Design review of an antibody Fv against a ribosome-associated protein

The target was a ribosome-associated protein from the Terrabacteria group, possibly a single domain of it: MDNKILIKNEIRLDQFLKWCRVATTGGQSKYYILNNMVRVNKISENRRSRKLKNGDLVDIENIGSFLVVSRTEDL

The starting Fv, with its heavy (H:) and light (L:) chains each numbered sequentially, was: VH: EVQLVQSGAEVKKPGSSVKVSCKASGGSFRNSSISWVRQAPGQGLEWMGGILILTGQINYAQKFQGRVTITADESTSTAYMELSSLRSEDTAVYYCAREDYTDDEFLTGFLSWGQGTLVTVSS VL: NFMLTQPHSVSESPGKTVTISCTRSSGSIGINDVYWYQQRPGSAPTTVIYRNTERPSGVPDRFSGSIDSSSNSASLTISGLKTEDEADYYCQSFDPSSRVNVFGGGTKLTVL

The predicted pose of the binder on its target:
């Protein structure tokens, strides 16, 4: 079962890995992304700045899958 | 200095519910998460669940899924844990504990703990 | 998913050094940061080590944390033992795959 991760605003892939606490530092986040350990919607992603949106599925090798859930608020 | 102050001890009957509060002061409550950890007499620490204040995201330990409800009120900097259908084995001290984060650093453990709330479930 | 295993108890004399182990059952110990908590009798836990090796303000430098990849374990080392160090000690890590906080079973430190 995919872990649902709530976000308030759009989020970069590198920030997302920290947000879901897969990575605890920017260096660890960078390591995962640049070493091809991350897939977004089943496609390998090595851009740290990849913007994630509601419904994106982020897979991290040997850790798990995380579903991005965003609800836009007009307030 | 971050401080967490919990509500007072409670004595409850089996089948009832208890709601424990945890009021935070210091730091940025919005940039934190609050976890609930319990400790039965003579036993170790057991994580129950937690809430990320900024987004309202909640995660529960599987053992407590369906019986525990965690909430927070940002206007009062207070988190709550409600445990329903109480049993005698729920007799424990309930702690709140706080994780903090910044744009550059996400903690995955607790730097601040509440004083604990004894909940006694007796028939 | 993973468990953290600690010895049930350790003891040592004042002034000496003790090491408390925290062994991870699956996955590498270094993947998820280890925290250490001290709980004196009748008191709430307090944090003595965060992110494997860091001490919060006010924690004496005689408390240190380390990671050993070969044994897949973390360790809390307390040098210059004092009687006030007599407490229960817990290790903890967050498991991002299941989004749960995992505690070790705790270690009772007796200072004889």
């Amino acid at each position: 079962m995919d872990n649902k991760i709530l976000i308030k605003n759009e989020i970069r892939l590198d920030q997302f890995l920290k947000w879901c606490r897969v990575a605890t530092t920017g260096g660890q986040s960078k390591y995962y992304i640049l070493n091809n350990m991350v897939r977004v919607n089943k496609i390998s992603e090595n851009r740290r700045s990849r913007k994630l949106k509601n419904g994106d599925l982020v897979d991290i090798e040997n850790i798990g899958s995380f579903l991005v859930v965003s609800r836009t608020e007009d307030l | 200095e971050v401080q967490l102050v919990q509500s007072g001890a409670e004595v409850k009957k089996p089948g009832s519910s208890v709601k424990v509060s945890c009021k935070a002061s210091g730091g940025s409550f919005r940039n934190s998460s609050i976890s609930w950890v319990r400790q039965a007499p003579g036993q170790g620490l057991e994580w129950m669940g937690g809430i990320l204040i900024l987004t309202g995201q909640i995660n529960y330990a599987q053992k407590f899924q369906g019986r525990v409800t965690i909430t927070a009120d940002e206007s009062t900097s207070t988190a709550y844990m409600e445990l329903s259908s109480l049993r005698s084995e729920d007799t424990a001290v309930y702690y709140c504990a706080r994780e903090d984060y910044t744009d550059d650093e996400f903690l995955t453990g607790f730097l601040s703990w509440g004083q604990g709330t004894l909940v006694t479930v007796s028939s | 998913n993973f468990m953290l295993t600690q010895p049930h108890s350790v003891s040592e004399s004042p002034g000496k050094t003790v090491t408390i182990s925290c062994t991870r059952s699956s996955g590498s110990i270094g993947i998820n940061d280890v925290y250490w908590y001290q709980q004196r009798p009748g008191s709430a836990p307090t944090t003595v080590i965060y992110r494997n090796t860091e001490r919060p303000s006010g924690v004496p430098d005689r408390f240190s944390g380390s990671i050993d990849s070969s044994s897949n374990s973390a360790s809390l080392t307390i040098s210059g033992l004092k009687t006030e160090d007599e407490a229960d000690y817990y290790c903890q890590s967050f498991d991002p795959s299941s989004r749960v906080n995992v505690f070790g079973g705790g270690t009772k430190l007796t200072v004889l």

Every structure and binding outcome described here was predicted from a model of the interface, and none was measured.

The first candidate carried H:Q57M, in CDR-H2, and was expected to bind less tightly than the starting design, which served as the reference. The glutamine had hydrogen-bonded to the backbone of target K4 and L6, in a strand, while also resting against L6. Methionine has a similar reach but no amide, so the loss of those bonds was a plausible cause. The model could not place this candidate reliably on the target, leaving its new contacts unknown.

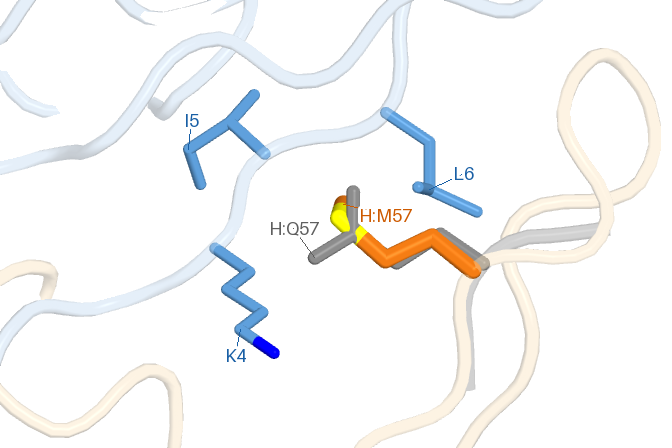
H:Q57M is overlaid on the reference pose beside target K4, I5 and L6, with the old side chain gray, the new one orange and the target residues blue. The close-ups each come from a single predicted structure, whose polar contacts are dashed; the text counts only contacts that most of the models share.

The complex formed with H:E105I and L:F94I was predicted to be looser than that of the reference. H:E105, in CDR-H3, had only grazed target T24, whereas L:F94, in CDR-L3, had lain against target R21. An aromatic ring offers arginine a flat face that isoleucine lacks. That may have mattered, but with paired replacements and no dependable structure, neither could be singled out.

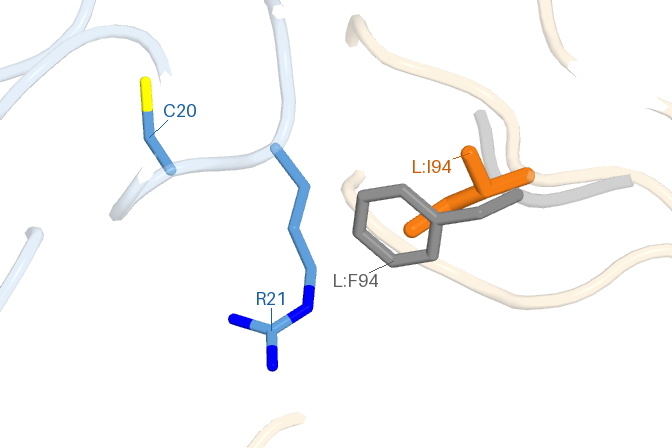
L:F94I is overlaid on the reference pose near target C20 and R21.

Predicted affinity after H:E105T and L:F94W was reduced. Threonine removed a negative charge from the fringe of the interface near target T24, while tryptophan enlarged the ring that had met target R21. No trustworthy binding arrangement emerged. Keeping an aromatic residue at L:94 was evidently not sufficient in this combination, although either replacement could have been responsible.

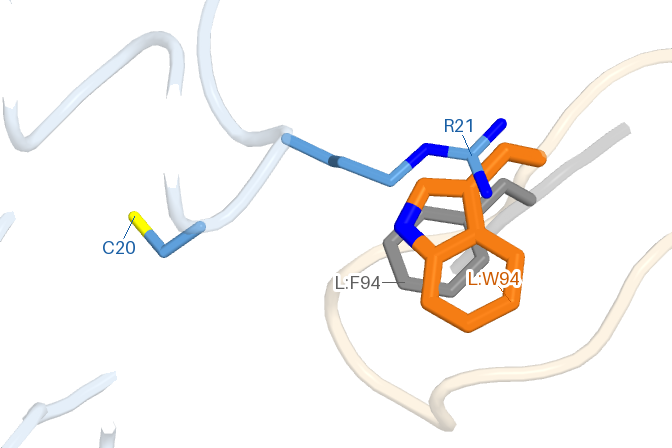
L:F94W is shown with target C20 and R21.

The candidate bearing H:L52I and H:Q57V, both in CDR-H2, underperformed the reference in the predictions. H:L52 had packed against W19 on a target helix, and H:Q57 had bonded to the backbone of target K4 and L6. Isoleucine moves the branch of leucine closer to the main chain, and valine is short and has no polar group. Altered packing and lost hydrogen bonds were both possible causes, but the modeled complex was too uncertain to distinguish them.

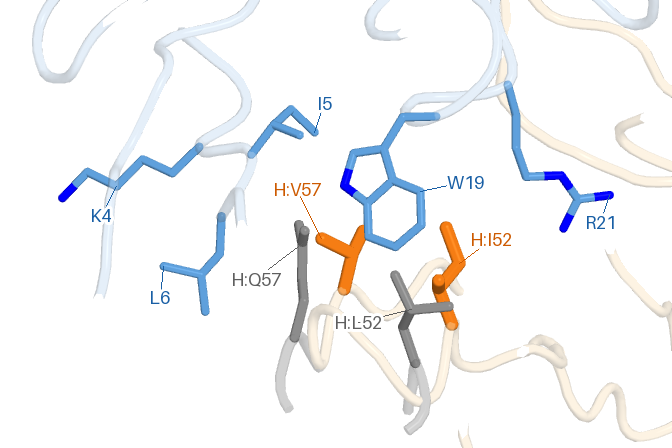
H:L52I and H:Q57V are shown with target K4, I5, L6, W19 and R21.

With H:Q57M and L:F94Y, the binder was expected to bind less tightly. Methionine again took away the amide that had engaged the target strand, and tyrosine added a hydroxyl to the ring beside target R21. The candidate found no convincing position on the target. Since H:Q57M had already been unfavorable alone, this showed only that tyrosine did not make up for it.

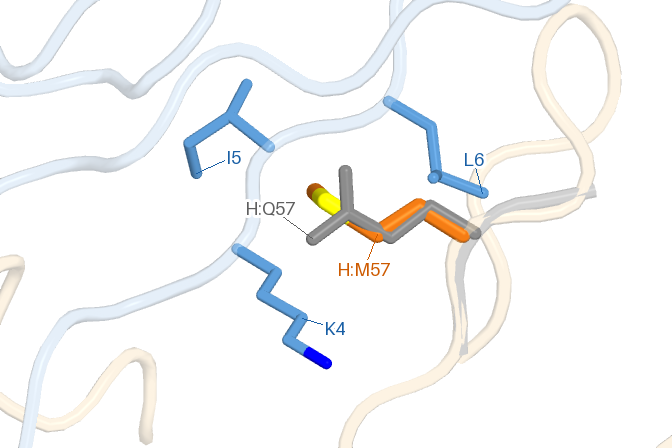
H:Q57M is superimposed on the reference pose next to target K4, I5 and L6.

The complex formed with H:Q57I alone was likely looser than the reference complex, according to the model. Isoleucine could in principle have packed against target L6, although no reliable structure was available to check. Methionine, valine and isoleucine differ in shape, yet all lack the amide of glutamine. Their shared outcome suggested that nonpolar contact here was no substitute for hydrogen bonding to the target backbone.

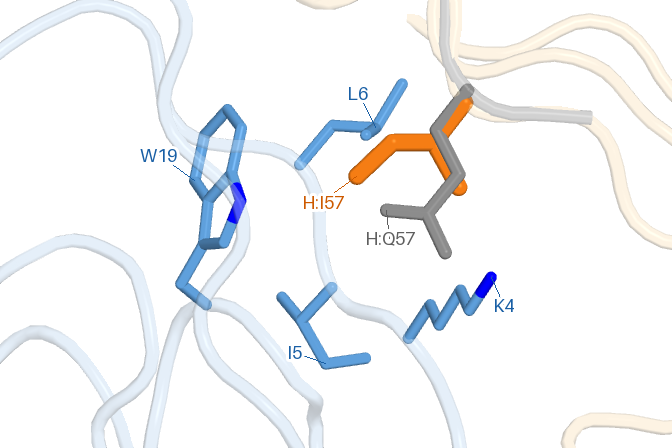
H:Q57I is overlaid on the reference pose with target K4, I5, L6 and W19.

Computed affinity fell after H:L52N. Asparagine is close to leucine in shape but is polar, making it a less natural partner for the indole of target W19, which the leucine had contacted. Where the asparagine ended up could not be established. This single replacement nevertheless pointed to a preference for hydrophobic packing at H:52.

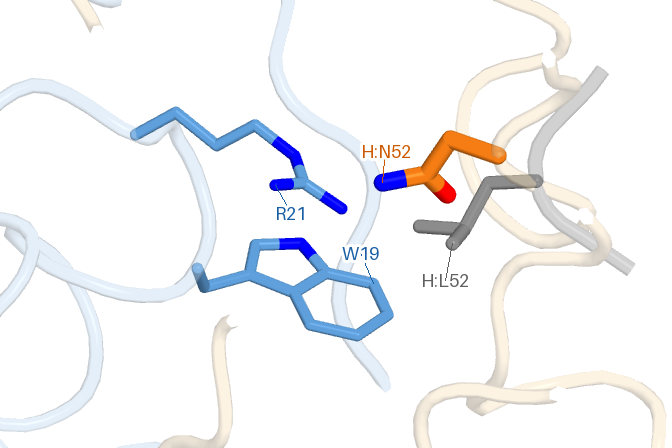
H:L52N is shown beside target W19 and R21.

The candidate bearing H:L52K and L:F94H was predicted to underperform the reference. Lysine put a charge where leucine had met target W19, and histidine offered target R21 a smaller, more polar ring than phenylalanine had. Both are more costly to take out of water than the residues they replaced. That explanation remained an inference, because the model did not settle on a bound arrangement.

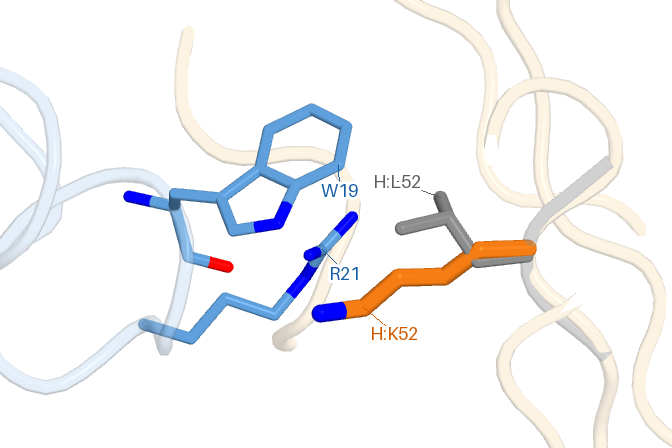
H:L52K is overlaid on the reference pose near target W19 and R21.

With L:R99H, in CDR-L3, the binder was expected to hold the target less tightly. The arginine had lain against target N3, I5 and C20 and hydrogen-bonded to the C20 backbone, although its charge sat close to that of target R21. Histidine should have eased that repulsion, but its short, rigid, polar ring may have been a poor fit against target N3 and I5. Its contacts could not be assigned with confidence, and the starting design remained the reference.

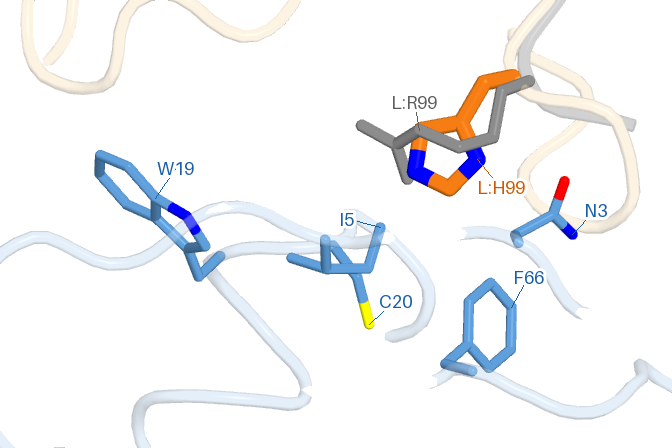
L:R99H is overlaid on the reference pose among target N3, I5, W19, C20 and F66.

The complex formed with H:T55V, H:Y101T and L:R99L was predicted to be tighter than that of the reference. In CDR-H2, exchanging the threonine hydroxyl for a methyl kept the contacts with target L6 and W19 and extended them to I7 and K8. In CDR-H3, H:T101 made no lasting contact where tyrosine had reached target W19. L:L99 still packed against target N3 and I5, losing the contact and hydrogen bond with C20 but also the charge next to R21.

Broader nonpolar packing and relief of repulsion may have outweighed the lost contacts, though the comparison isolated none of the replacements. All three were carried forward in the new reference.

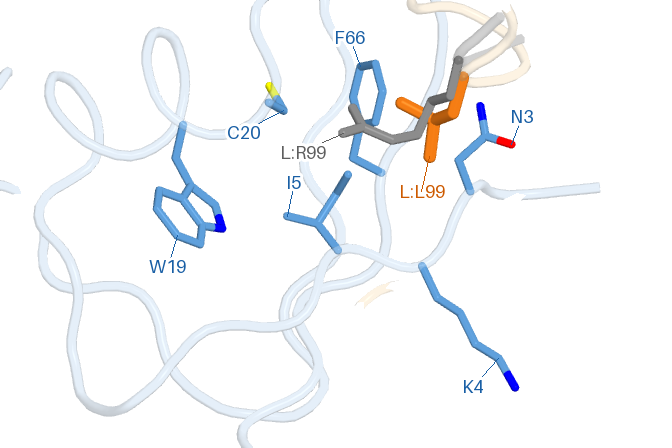
L:R99L is shown with target N3, K4, I5, W19, C20 and F66.

Predicted affinity after L:N32Q, in CDR-L1, was improved. The asparagine had made no consistent contact, whereas glutamine hydrogen-bonded to the backbone of V22 in a target loop. The extra methylene apparently brought the same amide within reach. Its neighbors engaged as well, with the backbone of L:I31 bonding to target T24 and L:D33 settling against that same residue. This candidate became the reference.

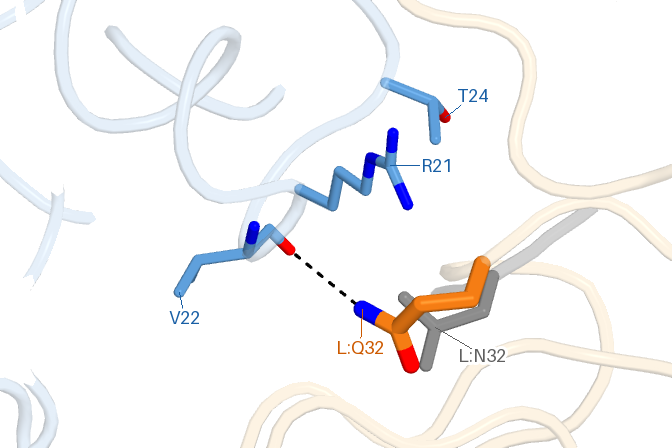
L:N32Q is shown with target R21, V22 and T24, with the earlier binder overlaid on the candidate's pose.

The candidate bearing H:F106D and L:F94W outperformed the reference in the model. H:F106, in CDR-H3, had been packed against target W19 and R21, and the aspartate merely brushed T24 and T25. L:W94 kept the contact with target R21 and added a hydrogen bond to the C20 backbone, which an indole NH can donate and phenylalanine cannot. H:L107 also came to rest against target R21.

The contacts made tryptophan the more plausible contributor, but it was not tested alone, and it had earlier been part of an unfavorable pair with H:E105T. Both replacements passed into the reference.

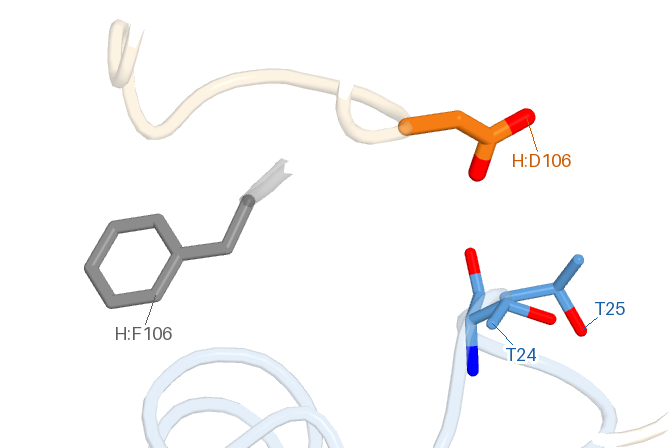
H:F106D is shown near target T24 and T25, with the earlier binder overlaid on the candidate's pose.

With L:I31S and L:D33T, both in CDR-L1, the binder was expected to bind less tightly. L:I31 had been in only light contact with target T24, Q28 and Y32, and serine was similarly peripheral to V22, Q28 and Y32. L:T33 retained the packing against target T24 and added a hydrogen bond to it, while H:D106 gained contact with target T25. These contacts did not explain the outcome, and the reference was kept.

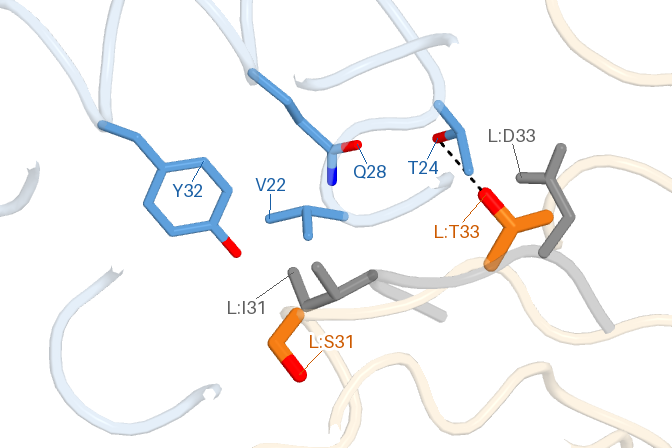
L:I31S and L:D33T are shown with target V22, T24, Q28 and Y32.

The complex formed with L:D33Q and L:W94D was predicted to be far looser than that of the reference. Glutamine lengthened and neutralized the side chain that had met target T24. Aspartate at L:94 removed both the ring against target R21 and the donor to the C20 backbone. An acid might seem a good partner for arginine, but this candidate yielded no credible bound structure to support such a pairing. Neither replacement was retained.

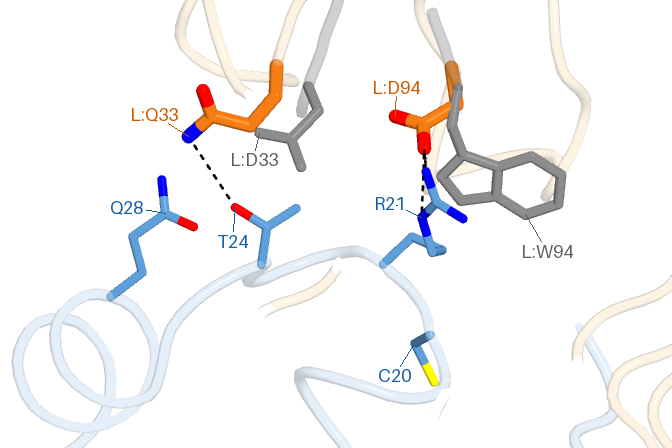
L:D33Q and L:W94D are shown with target C20, R21, T24 and Q28.

Computed affinity rose after H:T101Y and H:D106F, which restored the starting residues in CDR-H3. H:T101 had lacked a stable contact, and H:D106 had only skimmed target T24 and T25. Now the tyrosine packed against target W19 and the phenylalanine against K18 and W19, presumably covering the indole and the aliphatic stem of the lysine. This candidate became the reference. The result suggested that at least one of the earlier losses of these rings had been a cost hidden by the replacements made alongside it.

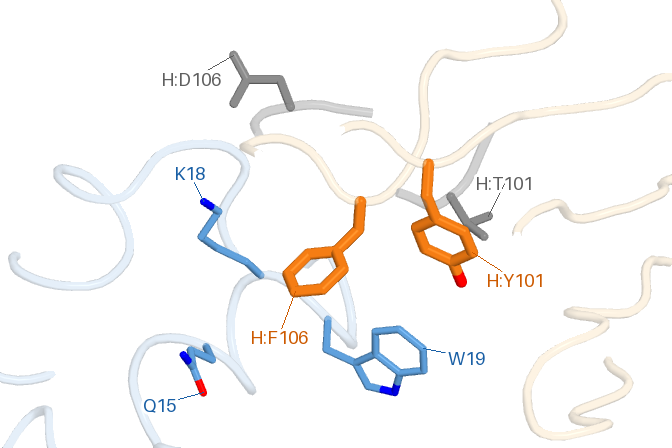
H:T101Y and H:D106F are shown with target Q15, K18 and W19, with the earlier binder overlaid on the candidate's pose.

The candidate bearing L:W94Q was predicted to underperform the reference by a wide margin. Glutamine can donate a hydrogen bond, as tryptophan had to the backbone of target C20, but it is flexible and has no broad ring to set against R21. Its position on the target was unresolved. As a lone replacement, it gave the clearest evidence that this interface depended on the indole at L:94.

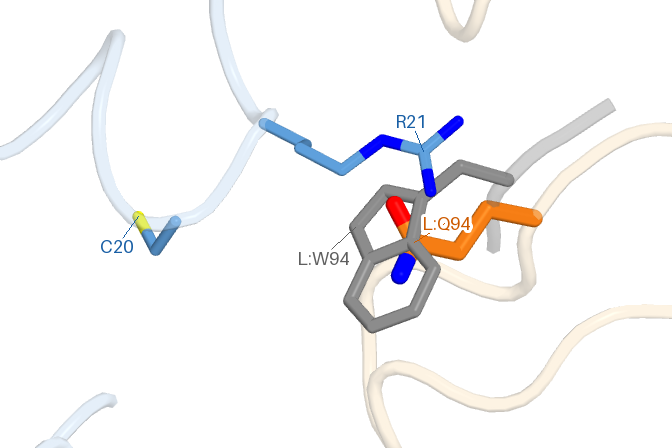
L:W94Q is shown beside target C20 and R21.

The best design overall was the reference obtained after H:T101Y and H:D106F. It differed from the start by H:T55V, L:N32Q, L:F94W and L:R99L, and it was predicted to bind far better, with a confidently modeled interface. Its sequence was: VH: EVQLVQSGAEVKKPGSSVKVSCKASGGSFRNSSISWVRQAPGQGLEWMGGILILVGQINYAQKFQGRVTITADESTSTAYMELSSLRSEDTAVYYCAREDYTDDEFLTGFLSWGQGTLVTVSS VL: NFMLTQPHSVSESPGKTVTISCTRSSGSIGIQDVYWYQQRPGSAPTTVIYRNTERPSGVPDRFSGSIDSSSNSASLTISGLKTEDEADYYCQSWDPSSLVNVFGGGTKLTVL

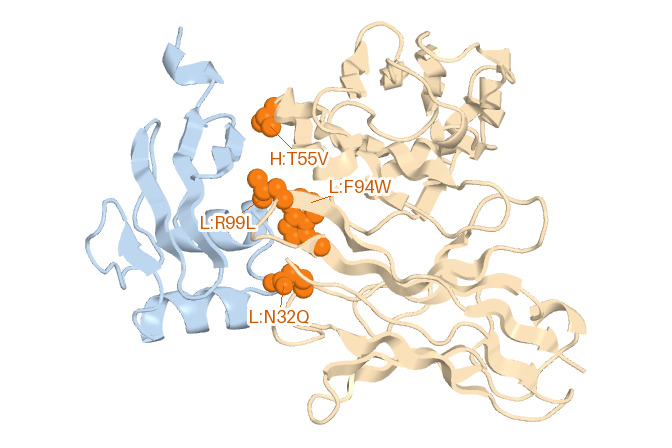
The whole final complex is shown with the target pale blue, the binder pale orange and the side chains that differ from the start as orange spheres.

Taken together, the predictions favored hydrophobic and aromatic cover for target W19, supplied by H:L52, H:V55, H:Y101 and H:F106. Around target R21 they favored tryptophan at L:94, which also bonded to the target C20 backbone. In the final model H:L107 packed against that arginine and H:E99 formed a salt bridge with it, although neither position was varied. Exposed target backbone was best met by glutamine, at H:57 for K4 and L6 and at L:32 for V22. Leucine at L:99 suited target N3 and I5 without placing a positive charge near R21, though it and H:V55 were only assessed as part of a group.

The predictions argued against nonpolar replacements at H:57, polar ones at H:52, histidine at L:99 and, most strongly, a small polar residue in place of the L:94 tryptophan. They also disfavored trading away the CDR-H3 aromatic pair, and the combination of L:I31S with L:D33T, where an added hydrogen bond did not bring tighter predicted binding.